Side-chain swaps in a minibinder against a Streptomyces DUF2771 protein

The target was a DUF2771 domain-containing protein from Streptomyces, or possibly one domain of it: MIQLTGKRRRAAAALGAVSAGLLVLSGCDKPTPLATVTVGTESVDTEAACYNDGKAIKESLIQGCLNKKTGPTIEVSADDKVRFGVEPEVAENGWTLFIGGQQAEPEPYHKTYRSIPGSAFFSTAMGEATSTAQVSVVETTGKKLTGIWHFTLKKS

The starting binder was an 89-residue helical miniprotein: MKKQVAEVDRIFKEARRKYPFSPAERAVFNEVRVGARFAYATGEKEALEKELRHLKKIYNALKGKDMKSILEFLSYLIEYMEAFLKENQ

Predicted complex (target, then binder):
């Protein structure tokens, strides 16, 4: 019965964390699928910044969703592979990577994981070298965006 | 792979210096740069093939418009990527 006290604390912390992420777009009572980034032995995951249950996110919300600076940070060295992972339903619908809010791939990917050399992420669209990159996993159906997960990659 | 990404970066840097892109052309240039660089950075033939198809769609959508500079660059980039894919069969 001592575990009930810890359960109350964990429940309160969980509610606080979930409420910040879920109030934006989807129903507040349902967590989103997770997306994961793994570099070597380090791994981070996150819920979507915007998610509409596999359905199109309202067009008026897309730019705000893409411009969010949320999501965990993970360090990446020049020679690392960055592994992206998504849940099976995201892979079935298809997903692409966005870098700095700009779509990096013209066609969706349909597997649950993908490894990308870390060097792919550390320049701007104008070719400037950068020390951080905003990288997003974006679920699509047809031409419409259905979910957005953000990560910050930090060059080490 | 790192050699190819560096070469693609040089191509885009030179193009940015060479062409007097309008704001509309620069928006297309930036989209194309992100996609092409990423396709080469993956090292995957399929990623390059998908990007090449996308570039051709962009070219055809802009053909006949007042977009001379970006169309000239896209023509060069398409030929470059076609040659690369042929040599790496």
């Amino acid at each position: 019965m001592i575990q009930l006290t810890g359960k109350r604390r964990r429940a309160a912390a969980a509610l606080g964390a979930v409420s910040a992420g879920l109030l934006v777009l989807s129903g507040c009572d349902k967590p989103t699928p997770l997306a994961t980034v793994t570099v070597g032995t380090e791994s981070v995951d996150t819920e979507a910044a915007c998610y509409n249950d596999g359905k199109a996110i309202k067009e008026s919300l897309i730019q705000g969703c893409l411009n969010k600076k949320t999501g965990p940070t993970i360090e990446v060295s020049a020679d690392d592979k960055v592994r992206f992972g998504v849940e099976p339903e995201v892979a079935e619908n298809g997903w692409t990577l966005f870098i700095g809010g700009q779509q990096a791939e013209p066609e969706p990917y349909h597997k649950t994981y993908r490894s990308i050399p870390g060097s792919a992420f550390f320049s701007t669209a104008m070719g400037e070298a950068t020390s951080t990159a905003q990288v997003s996993v974006v679920e699509t159906t047809g031409k419409k965006l259905t979910g957005i997960w953000h990560f910050t990659l930090k060059k080490s | 792979m790192k050699k190819q990404v560096a070469e693609v970066d040089r191509i885009f840097k030179e193009a940015r210096r060479k062409y007097p892109f309008s704001p509309a052309e620069r928006a297309v240039f930036n989209e194309v740069r992100v996609g092409a660089r990423f396709a080469y950075a993956t090292g995957e033939k399929e990623a390059l093939e998908k990007e090449l198809r996308h570039l051709k769609k962009i070219y055809n959508a802009l053909k006949g418009k007042d977009m001379k500079s970006i169309l000239e660059f896209l023509s060069y980039l398409i030929e470059y990527m076609e040659a690369f894919l042929k040599e790496n069969q």

The site combined greasy target residues, including I99, A104, I116, A120 and F121, with loops at 102–107 and 122–126. The binder laid its second helix across this surface, with the first and third helices on the flanks. All structures and outcomes here were model predictions, and experiments might show something different. Each mutant was made from the best design so far, the incumbent, and compared with it.

1. The first swap was F38->M, on the binder's second helix, where the ring had rested against target I99, A104, E105, I116, A120 and F121. Basically, it pushed predicted binding downward. Methionine kept A104, E105 and I116 but let the others go, while binder R37 lost its hydrogen bond to target S123 and binder E44 its salt bridge to target R114. In these surroundings, the flexible chain probably fitted less well than the ring.

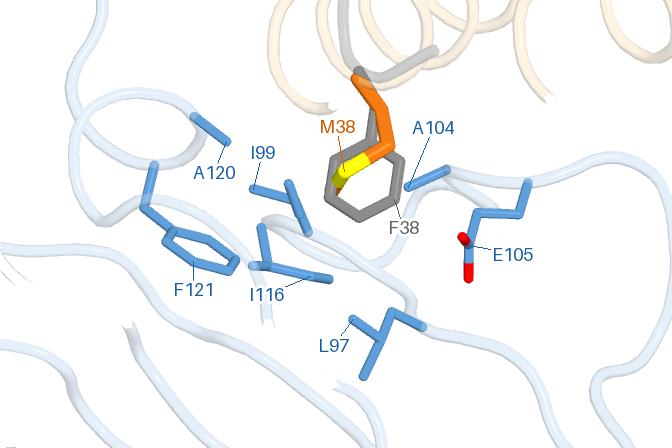
F38->M, with the old side chain in gray, the new one in orange, and target residues including I99, A104, I116 and F121 in blue. These views use one predicted model apiece and draw its polar contacts as dashes; the discussion ignores those that don't recur across predictions.

2. E31->G removed a second-helix side chain that had only grazed target Q102. Swapped into the incumbent, it did not appreciably alter predicted binding. Glycine made no lasting contact, which suggested that the glutamate had contributed little.

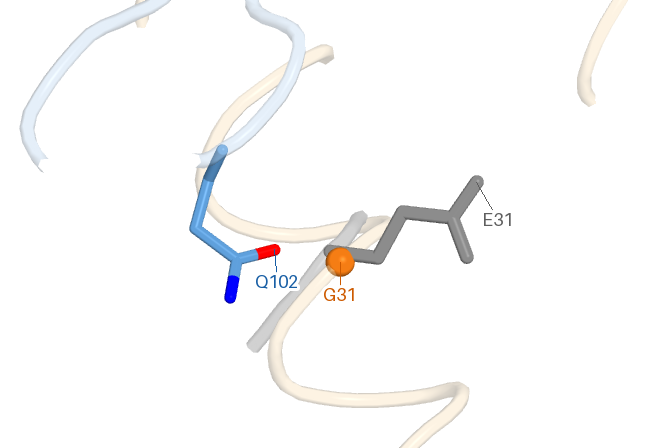
E31->G beside target Q102.

3. On the third helix, H54->V replaced a histidine that leaned on target P106. It left the design a weaker binder in the model. Valine still met P106, and binder K50 gained a salt bridge to target E107, but binder R53 lost its own, and the R37 bond to target S123 went too. A flat ring may have suited the proline better than a branched aliphatic group.

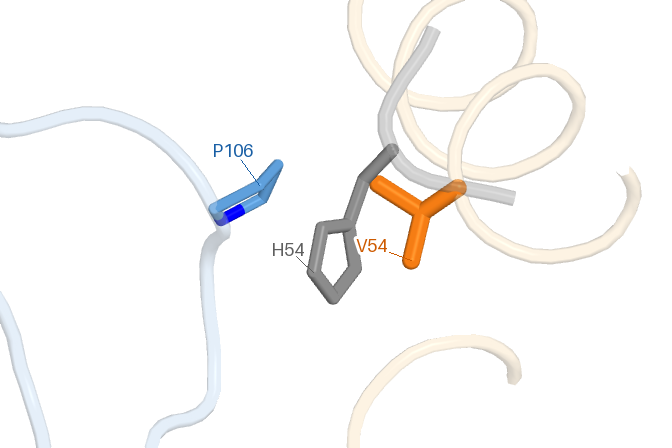
H54->V beside target P106.

4. F38->W enlarged the ring that sat among target I99, A104, E105, I116, A120 and F121. The predicted affinity trailed the incumbent's. Yet tryptophan kept all those neighbors and hydrogen-bonded to E105, while binder R37 and K50 gained bonds to the target backbone at T124 and P108. The contacts did not explain the loss.

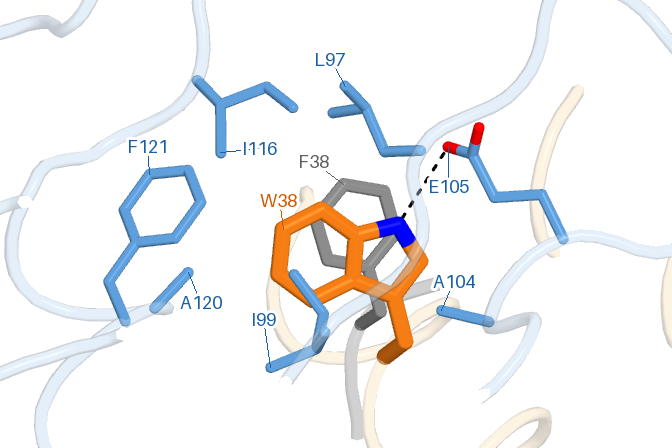
F38->W among target residues including I99, E105, I116 and F121.

5. R37->S + F38->V + A41->Q + T42->L rewrote the end of the second helix. R37 had hydrogen-bonded to target S123 and the A120 backbone, F38 had covered the greasy patch, A41 had sat against A120, and T42 had brushed R114, I116 and P117. What this produced was far weaker predicted binding. The model could not place the binder reliably. Losing the arginine's bonds or crowding A120 were plausible causes, but no swap could be singled out.

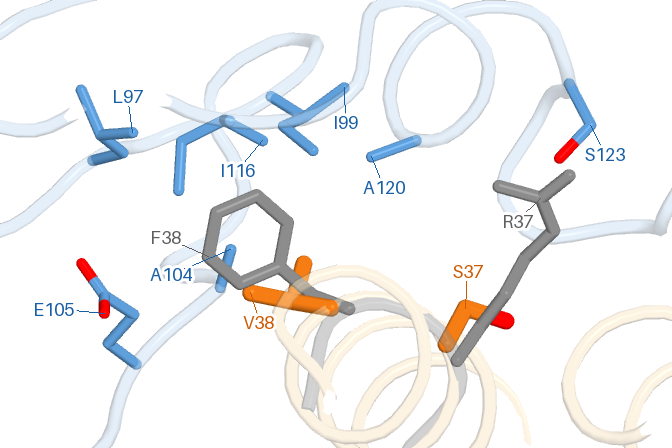
F38->V and R37->S, laid onto the earlier design's pose near target I99, A104, A120 and S123.

6. E51->P changed a third-helix residue that had lightly touched target P106. Predicted binding worsened sharply, and no trustworthy complex emerged. Proline cannot donate the backbone hydrogen bond a helix relies on, so the damage probably lay in the binder's own structure.

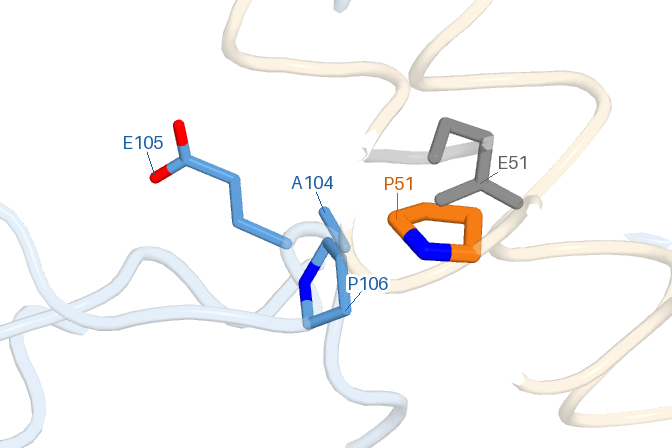
E51->P, laid onto the earlier design's pose near target A104, E105 and P106.

7. E44->M, in the loop after the second helix, replaced the salt-bridge partner of target R114. Basically, it pushed computed binding downward. Methionine found nothing on the target to hold. An acid likely suited the arginine's neighborhood better than an uncharged, greasy chain.

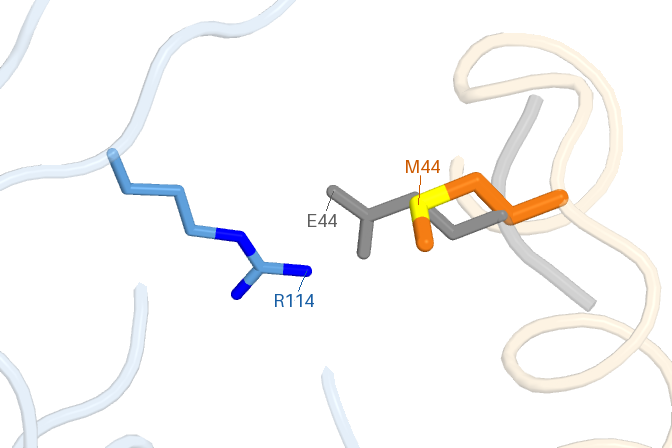
E44->M beside target R114.

8. At the start of the first helix, K2->M removed a salt bridge to target D79. In the incumbent, this change made no real difference to predicted binding. Methionine merely skimmed target S119. The bridge had presumably been worth little, as is common for charge pairs exposed to water.

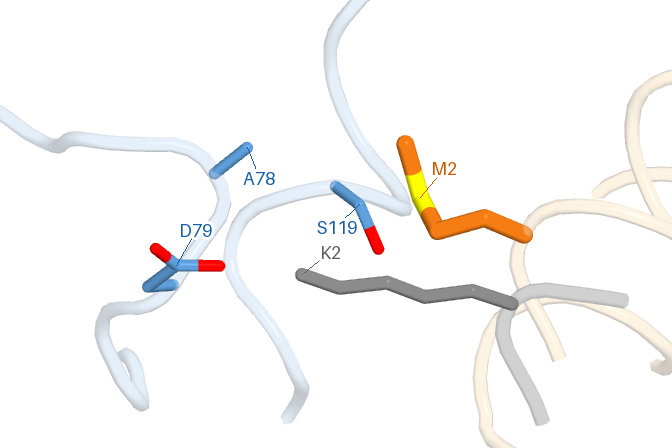
K2->M near target A78, D79 and S119.

9. V34->I added a carbon to a second-helix residue lying against target Q102 and A104. The design remained an about equally good binder in the model. Isoleucine kept the same partners, so either branched hydrophobic residue seemed to serve.

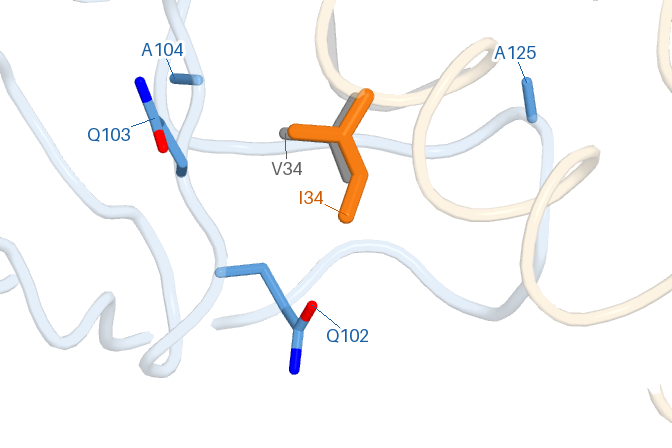
V34->I near target Q102, Q103, A104 and A125.

10. Next came R26->M + A41->Q + E44->K + E51->Q. Binder R26 had had no regular partner, A41 had sat against target A120, E44 had paired with R114, and E51 had grazed P106. The predicted affinity fell far below the incumbent's, and the binder's placement became uncertain. Lysine may have repelled R114, and glutamine may have been too large at 41. A41->Q had also featured in mutant 5, but was never tested alone.

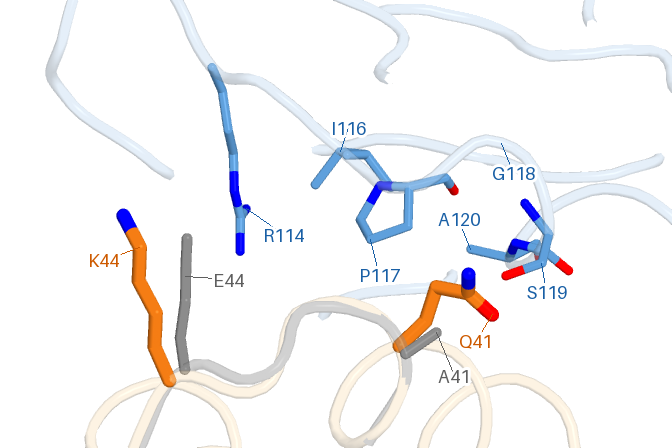
A41->Q and E44->K, laid onto the earlier design's pose near target R114, I116, P117 and A120.

11. V5->L lengthened a first-helix residue that had made no sustained contact with the target. What it produced was tighter predicted binding, and this mutant became the incumbent. Leucine just reached target S119. That touch may have helped, as may leucine's greater liking for helices.

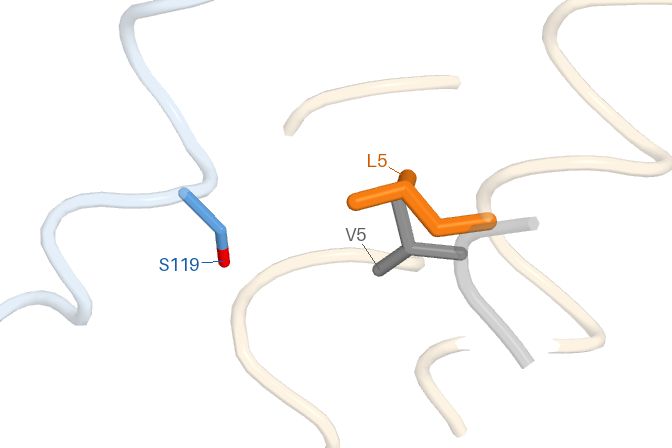
V5->L beside target S119.

12. K13->A trimmed a first-helix lysine that had brushed target A125 and G127. Predicted binding held about level, and the incumbent stayed. Alanine lightly touched A125 and E128. Binder R16 left target M126, and the salt bridges from binder E44 and R53 disappeared, so these contacts were apparently dispensable here.

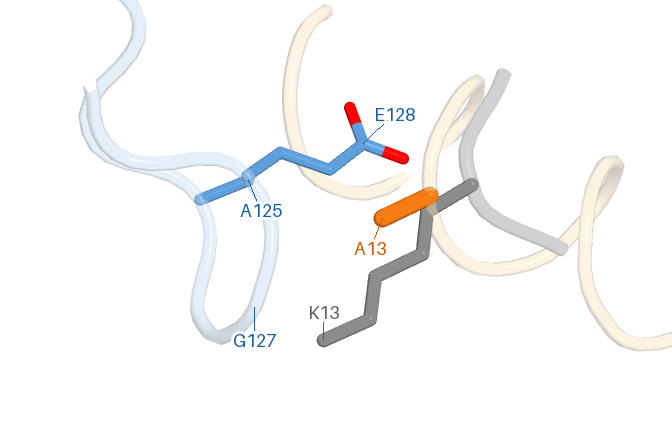
K13->A near target A125, G127 and E128.

13. T42->I, at the end of the second helix, replaced a threonine in marginal contact with target R114. Basically, it pushed predicted binding upward, and it was carried forward alongside L5. Isoleucine settled against target I116, and that hydrophobic pairing was the likely gain. Binder E44 lost its bridge to R114, so the bridge alone probably did not explain mutant 7.

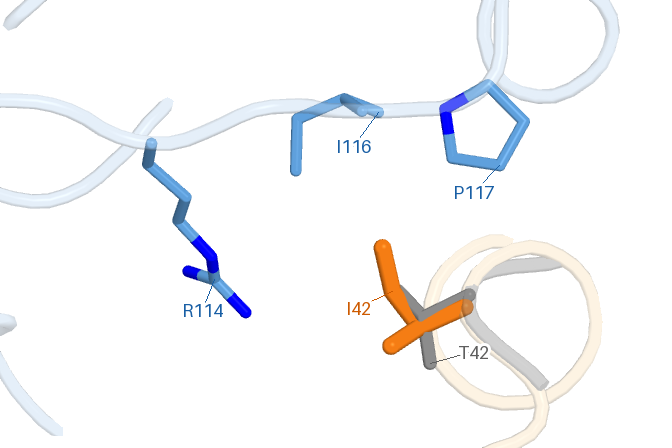
T42->I near target R114, I116 and P117.

14. K13->A + E31->A + F38->V + L62->N touched all three helices. In the incumbent, K13 had grazed target A125, E31 had lain against Q102, F38 had covered the greasy patch, including L97, and L62 had had no steady partner. Swapped in together, they boosted predicted binding, and all four were kept. A13 now nestled against target M126, A31 only skimmed Q102, V38 held just A104 and E105, and N62 stayed clear. Binder V34 moved from target A104 to I99, and binder R33 hydrogen-bonded to S123. Smaller side chains may have let the helices settle differently, though no single swap could claim the credit. Evidently, position 38 could do without a ring in this setting.

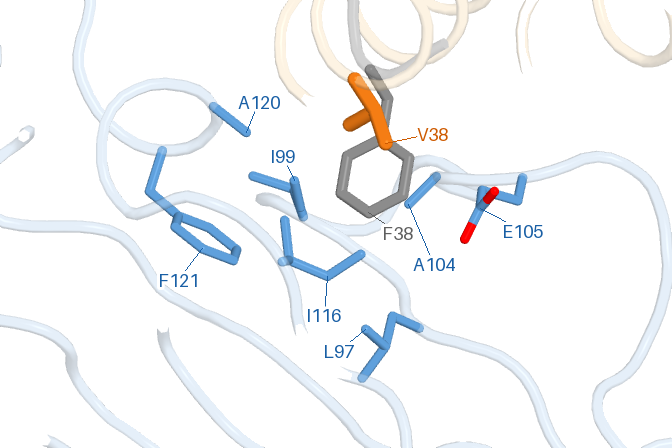
F38->V among target residues including I99, A104, E105 and I116.

15. V38->A further shrank the binder residue resting on target A104 and E105. It left the design a far weaker binder by prediction, with no dependable docking arrangement. Alanine was probably too small to fill the space over the patch.

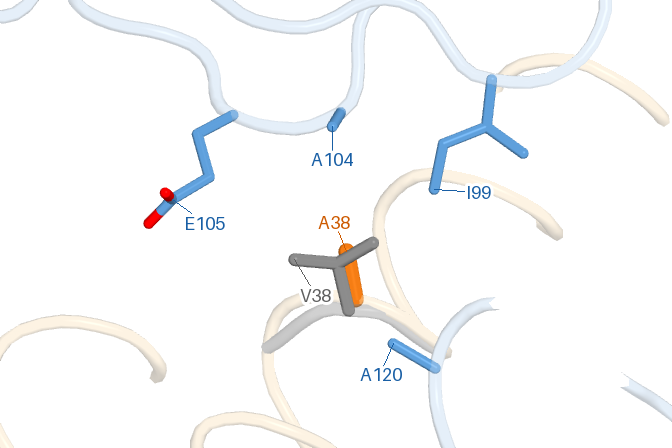
V38->A, laid onto the earlier design's pose near target I99, A104, E105 and A120.

16. A31->T + A47->V + E51->D + H54->L mostly altered the third helix. A31, A47 and E51 had lightly touched target Q102, E105 and P106, respectively, and H54 had leaned on P106. The predicted affinity trailed the incumbent's by a wide margin. T31 hydrogen-bonded to Q102, V47 brushed E105 and R114, D51 lost contact, and L54 stayed on P106. Binder V34 regained target A104 as V38 lost it, and binder D9 left target A125. These shifts hardly explained so large a drop. Threonine, valine and aspartate are poorer helix formers than the residues they replaced, which may have mattered, as may losing the histidine ring.

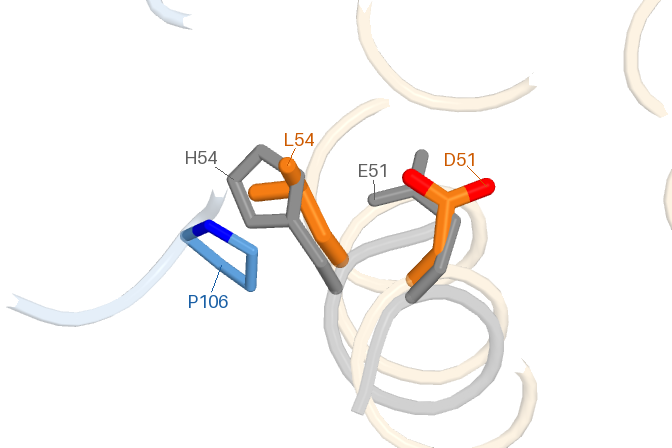
H54->L and E51->D near target P106.

The best design overall was mutant 14, carrying V5->L + K13->A + E31->A + F38->V + T42->I + L62->N. It was predicted to bind far better than the start, with a confidently modelled interface.

Its sequence was: MKKQLAEVDRIFAEARRKYPFSPAERAVFNAVRVGARVAYAIGEKEALEKELRHLKKIYNANKGKDMKSILEFLSYLIEYMEAFLKENQ

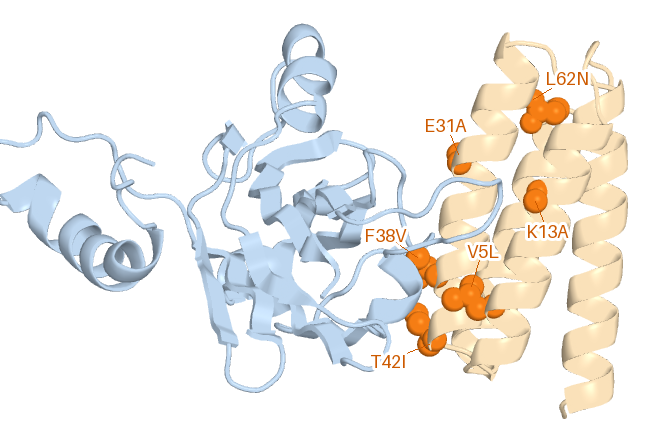
The final complex, with the target in pale blue, the binder in pale orange, and side chains that differ from the start as orange spheres.

What did this target want? The predictions favored a hydrophobic face on the binder's second helix: valine or isoleucine at 34, near target I99 and Q102, and isoleucine at 42, against I116. Position 38, over A104 and E105, needed moderate bulk. Phenylalanine beat methionine and tryptophan at the start, valine served in the final combination, and alanine fell far short.

Around that face, the best model had binder A41 against target A120, R37 hydrogen-bonding to the backbone of S119, A120 and F122, and R33 to S123, although none of these was swapped alone. On the flanks, the predictions favored leucine at 5 by target S119 and histidine at 54 on P106. Binder D9 met target A125, A13 and R16 met M126, and K50 paired with E107. Glutamate did better than methionine at 44, whereas the charges at 2, 13 and 31 seemed optional.

The predictions argued against proline at 51 and, more tentatively, against glutamine at 41, lysine at 44 and several poor helix formers at once. They also warned against judging by contacts alone, since extra hydrogen bonds did not ensure better modelled binding.